Student: The target is a CNP1-like family protein from the Rhizobium/Agrobacterium group.

Target sequence: MRVFLAASATLAAVSAQAAEWQTYSNDRYGFTVEVPPGFVMQRAPDNGDGGTFLGRNGDRIFVFGTFLVDLFFDDEARNRIVQAKKLGWDISYSRIEPDWASYSGTKGDRILYVRGNWLCKDAAAFVHLEYRSRDRKAYDAIVKRMIASLKPVGCPE

Starting minibinder: MTKREQILELLRAALAELRANGGDDAKQSPSARFFINEAAYQLTQLAARLGREDERFRSLAEQFEQIPTDPTRQSRRFIEAGEELLRLLE

Tutor: All the complexes we discuss are computer models, so every binding outcome is a prediction rather than a measurement.

Student: What does T69N do to the binder?

Tutor: Thr69, in a loop, only grazes the target's Lys86 and Leu87. The variant is predicted to bind more tightly and becomes the parent sequence. Asn69 rests against Lys86 and hydrogen-bonds to its backbone, so the amide probably anchors a loose edge of the interface.

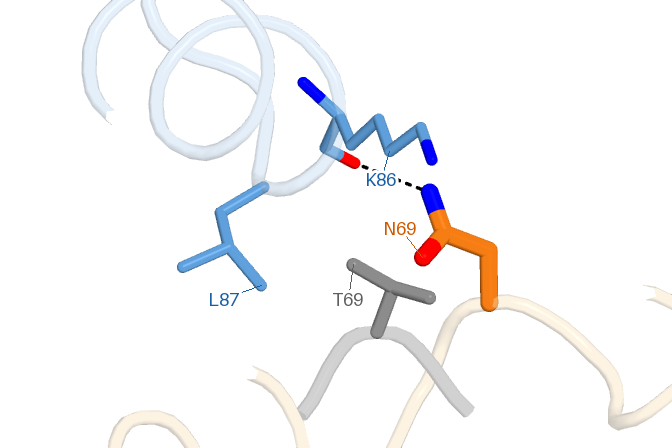
T69N beside target Lys86 and Leu87, with the old side chain gray, the new one orange and target residues blue. Only one of the repeated predictions is pictured each time, with dashes for its possible hydrogen bonds; the text follows the consensus of the predictions, so the two can differ.

Student: What about E53R, in helix 2?

Tutor: Glu53 sits near another negative charge, the target's Asp70. Predicted binding is essentially unchanged, so the parent stays. Arg53 forms a salt bridge with Asp70, but binder Tyr41 stops packing against target Glu76, which may offset any benefit.

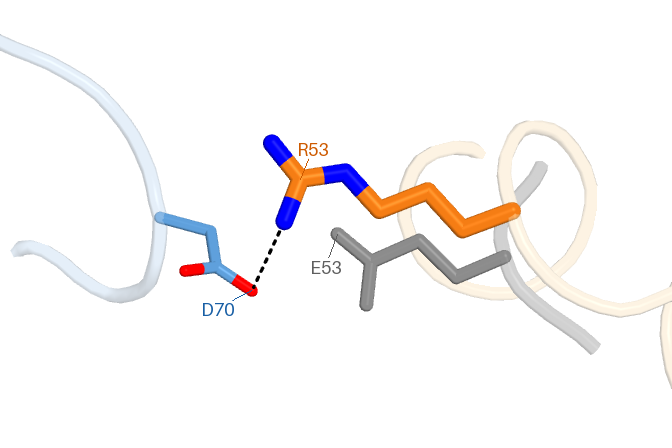
E53R with target Asp70.

Student: And F35M+Y41S, on the same helix?

Tutor: Phe35 lies against target Pro45. Tyr41 hydrogen-bonds to target Glu76 and packs against it, Asn79, Arg80 and Gln83. This variant is predicted to bind much more weakly and is dropped. Met35 still meets Pro45, but Ser41 makes no lasting contact, and the binder shifts. Serine is probably too short to cover that target helix, though either substitution could contribute.

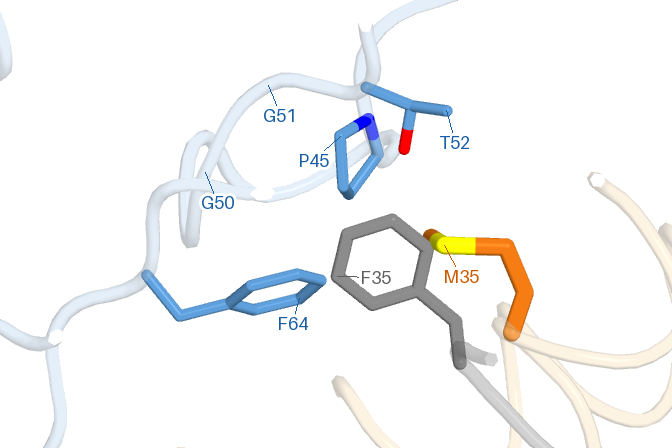
F35M with target Pro45, Thr52 and Phe64.

Student: How does P30V+F35M fare?

Tutor: Pro30, early in helix 2, leans on target Arg60, and Phe35 on Pro45. The model has this pair binding more weakly, so it is set aside. Val30 adds target Phe62 and Met35 adds Asn47, but the binder moves, and its Ile7 leaves target Val69. That repositioning may cost more than the new contacts supply.

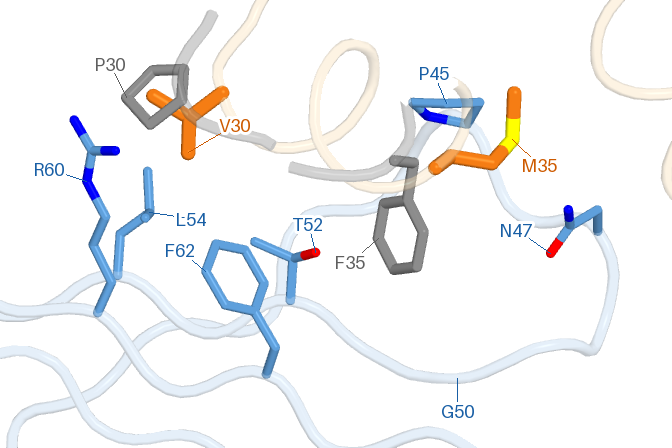
P30V+F35M with target Pro45, Asn47, Arg60 and Phe62.

Student: What happens with S31K+F34Y?

Tutor: Ser31 touches and hydrogen-bonds to target Thr52. Phe34 sits against Phe62, Phe64 and His128 on the target's strands. The pair is predicted to bind more weakly and is not kept. Lys31 bonds to the backbone of target Arg43, but both Tyr34 and binder Glu38 lose Phe64. The added charge or hydroxyl may fit poorly beside this aromatic patch.

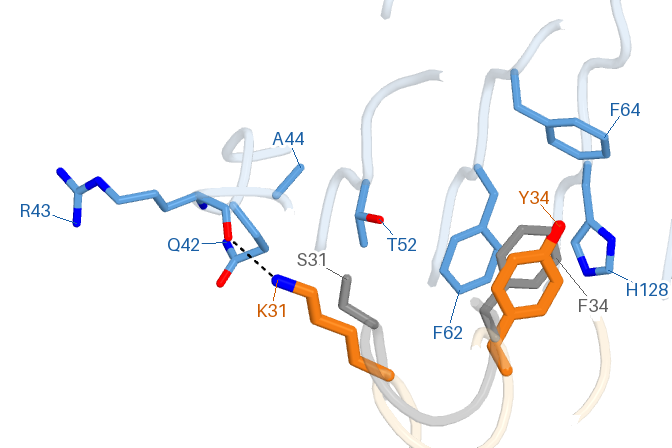
S31K+F34Y with target Arg43, Thr52, Phe62, Phe64 and His128.

Student: And N21H+E53R?

Tutor: Asn21, in helix 1, has no consistent target contact, while Glu53 is still near target Asp70. Together the substitutions are predicted to bind more tightly, and both enter the parent sequence. Neither His21 nor Arg53 holds a contact, so the interface does not explain the gain. Since E53R alone made little difference, His21 or the combination may be responsible.

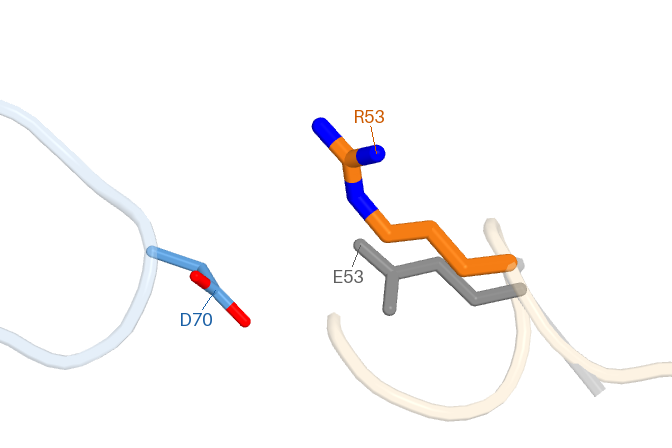
E53R with target Asp70.

Student: What does F34H+F35M give?

Tutor: Phe34 covers target Phe62, Phe64 and His128, and in this parent Phe35 touches Pro45, Gly50 and Phe64. The variant is predicted to bind about as tightly as before, and the parent stands. His34 keeps Phe62 and His128, while Met35 merely brushes Thr52 and Phe62. Histidine's flat ring may partly replace phenylalanine's, and a new salt bridge from binder Arg49 to target Glu76 could offset the lost packing.

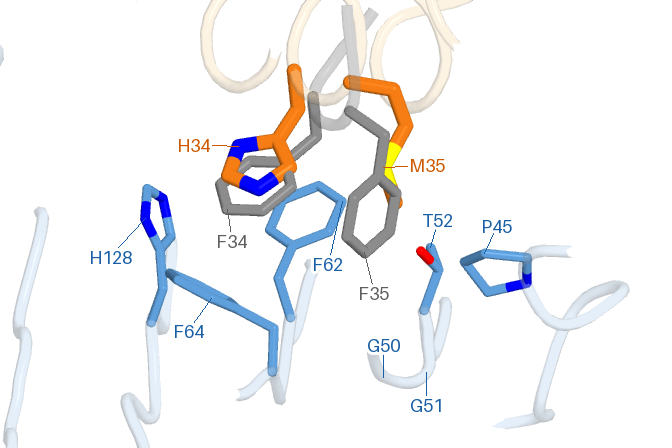
F34H+F35M with target Pro45, Thr52, Phe62, Phe64 and His128.

Student: How about S31I+F78Y?

Tutor: Ser31 has its hydrogen bond to target Thr52, and Phe78, in helix 4, makes no regular target contact. The variant is predicted to bind more tightly, making it the new parent sequence. Ile31 spans target Thr52, Leu54 and Phe62, Tyr78 stays off the interface, and binder Arg49 pairs with target Glu76. Covering a hydrophobic patch plausibly outweighs the lost hydrogen bond, although S31I is not tested alone.

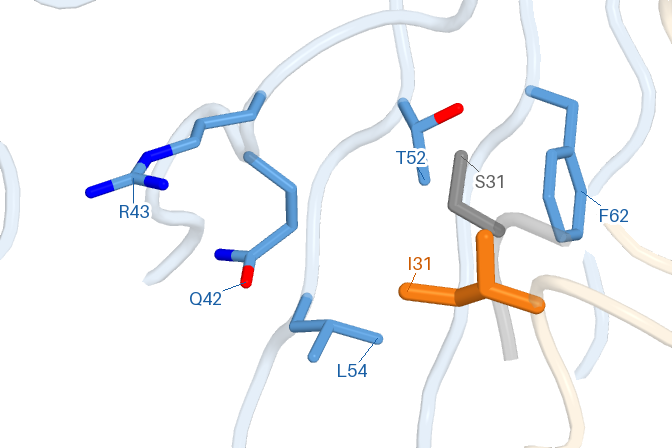
S31I with target Thr52, Leu54 and Phe62.

Student: What comes of I31T+R49W?

Tutor: Ile31 covers that patch. Arg49, in helix 2, hydrogen-bonds to the backbone of target Val69, lies against Leu71 and forms the Glu76 salt bridge. The prediction is that this variant binds far more weakly, so it is discarded. Thr31 reaches only Thr52, while Trp49 rests on Val69 and Asp70, hydrogen-bonding to the latter. Reduced hydrophobic cover and the missing charge pair could both contribute.

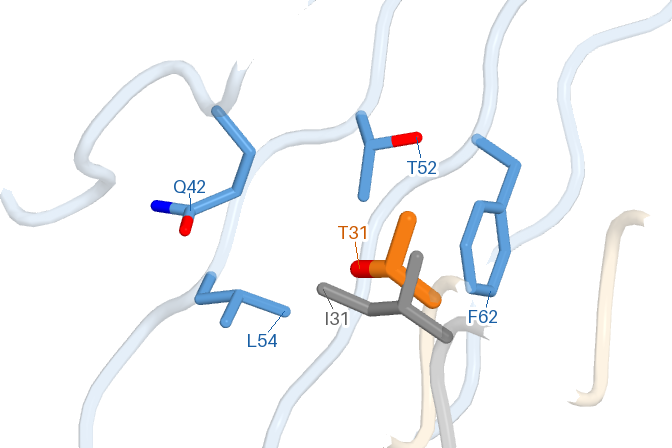
I31T with target Thr52, Leu54 and Phe62.

Student: And F34S+E38Q?

Tutor: Phe34 occupies the aromatic patch. One helical turn along, Glu38 touches target Phe64 and forms a salt bridge with Arg80. This pair is predicted to bind much more weakly and is not adopted. Ser34 hydrogen-bonds to target Arg60 and Gln38 meets Phe62, which seems poor compensation for losing both a ring and a salt bridge.

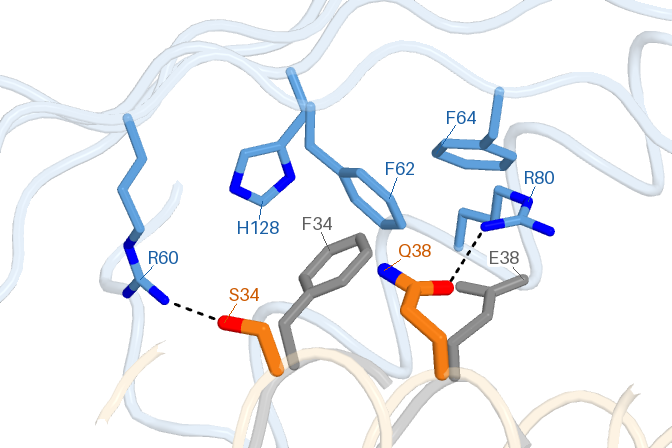
F34S+E38Q with target Arg60, Phe62, Phe64, Arg80 and His128.

Student: What about I7V+R49F?

Tutor: Ile7, in helix 1, contacts target Val69, and Arg49 engages the Val69 backbone, Leu71 and Glu76. The variant is expected to bind more weakly, leaving the parent in place. Val7 retains Val69, and Phe49 lies on Val69 and Asp70 without any polar bond. Like tryptophan, phenylalanine cannot pair with Glu76, a likely cost, though the shorter Val7 may also matter.

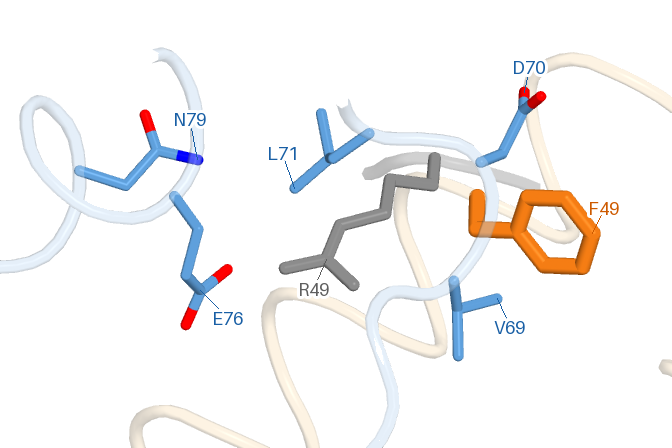
R49F with target Val69, Asp70, Leu71 and Glu76.

Student: What does F34R do on its own?

Tutor: It replaces the ring that meets target Phe62, Phe64 and His128. Arginine is predicted to bind more weakly, so Phe34 stays. Arg34 holds only Phe62, and binder Pro30 loses target Arg60. A flexible, charged chain probably suits this aromatic surface poorly.

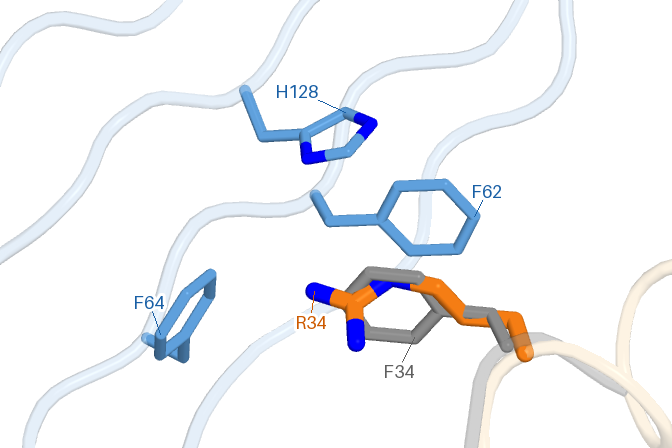
F34R with target Phe62, Phe64 and His128.

Student: And F34I, which is hydrophobic?

Tutor: The same Phe34 contacts are at stake. This variant is also predicted to bind more weakly and is left behind. Ile34 touches only Phe62, suggesting that hydrophobicity is not enough. A flat ring seems to have the shape needed to reach His128 too.

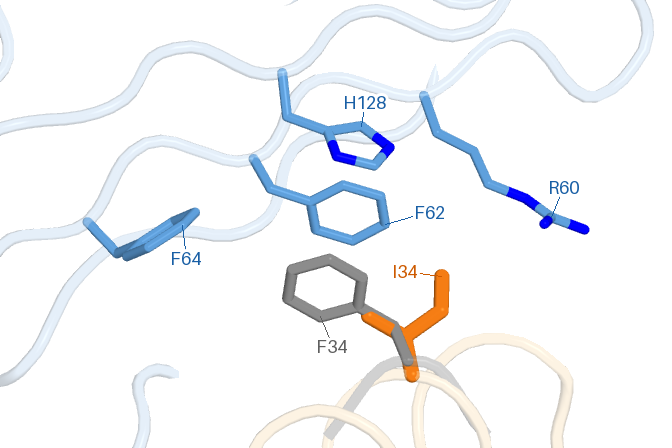
F34I with target Arg60, Phe62, Phe64 and His128.

Student: How does E9D+Q42F turn out?

Tutor: Glu9, in helix 1, packs against target Arg28 and forms a salt bridge with it. Gln42, in helix 2, hydrogen-bonds to target Thr66. In the model the variant binds more weakly, so neither substitution is kept. Asp9 preserves the salt bridge without the packing, Phe42 finds no stable partner, and binder Met1 leaves target Phe67. Either the shorter acid or the missing amide could be to blame.

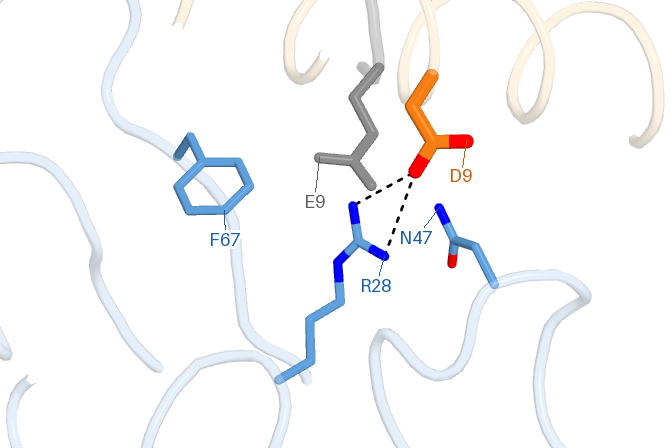
E9D with target Arg28, Asn47 and Phe67.

Student: And E17L+Y41H?

Tutor: Glu17, in helix 1, rests on target Pro45. Tyr41 hydrogen-bonds to Glu76 and lies along Asn79, Arg80 and Gln83. The variant is predicted to bind far more weakly and is dropped. His41 keeps Tyr41's contacts, but Leu17 moves onto target Asp46, and binder Arg49 loses its salt bridge to Glu76. That loss, or leucine beside an acid, may hurt, but the contacts do not clearly explain so large a drop.

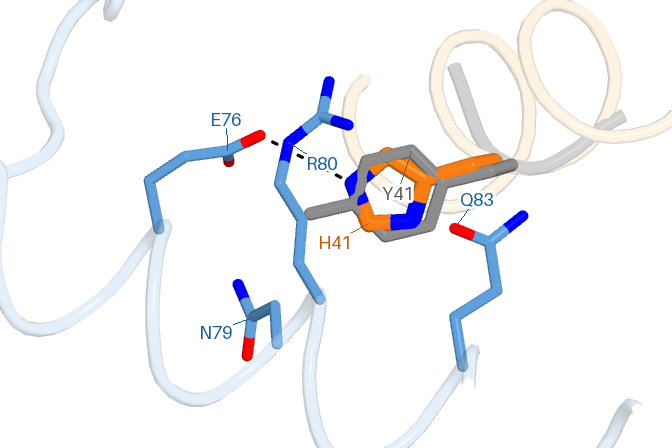
Y41H with target Glu76, Asn79, Arg80 and Gln83.

Student: Which design is best overall?

Tutor: The one carrying N21H+S31I+E53R+T69N+F78Y. It is predicted to bind far more tightly than the starting design, and its interface is modelled with confidence.

Final sequence: MTKREQILELLRAALAELRAHGGDDAKQSPIARFFINEAAYQLTQLAARLGRRDERFRSLAEQFEQIPNDPTRQSRRYIEAGEELLRLLE

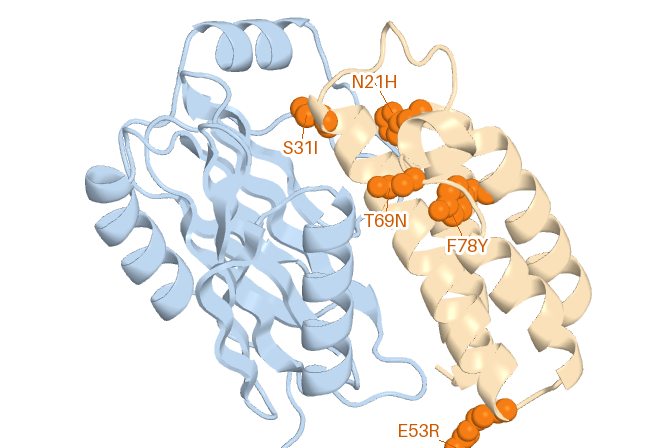
The final complex, with the target pale blue, the binder pale orange and side chains that differ from the start as orange spheres.

Student: So what does this target want from a binder?

Tutor: The predictions favor hydrophobic cover on the target's strands from binder helix 2: isoleucine at 31 over Thr52, Leu54 and Phe62, and phenylalanine at 34 over Phe62, Phe64 and His128. Further along, they favor matched polar groups, with Glu38 facing target Arg80, Tyr41 and Arg49 facing Glu76, and Gln42 facing Thr66. At the edges, binder Glu9 pairs with target Arg28, Ile7 meets Val69, and an asparagine at 69 holds the Lys86 backbone.

They disfavor arginine or isoleucine at 34, although histidine is tolerated alongside Met35. Variants that shorten Tyr41, put an aromatic at 49, make 31 polar or neutralize Glu38 are also predicted to bind more weakly. Those substitutions all come in pairs, so their individual effects are less certain.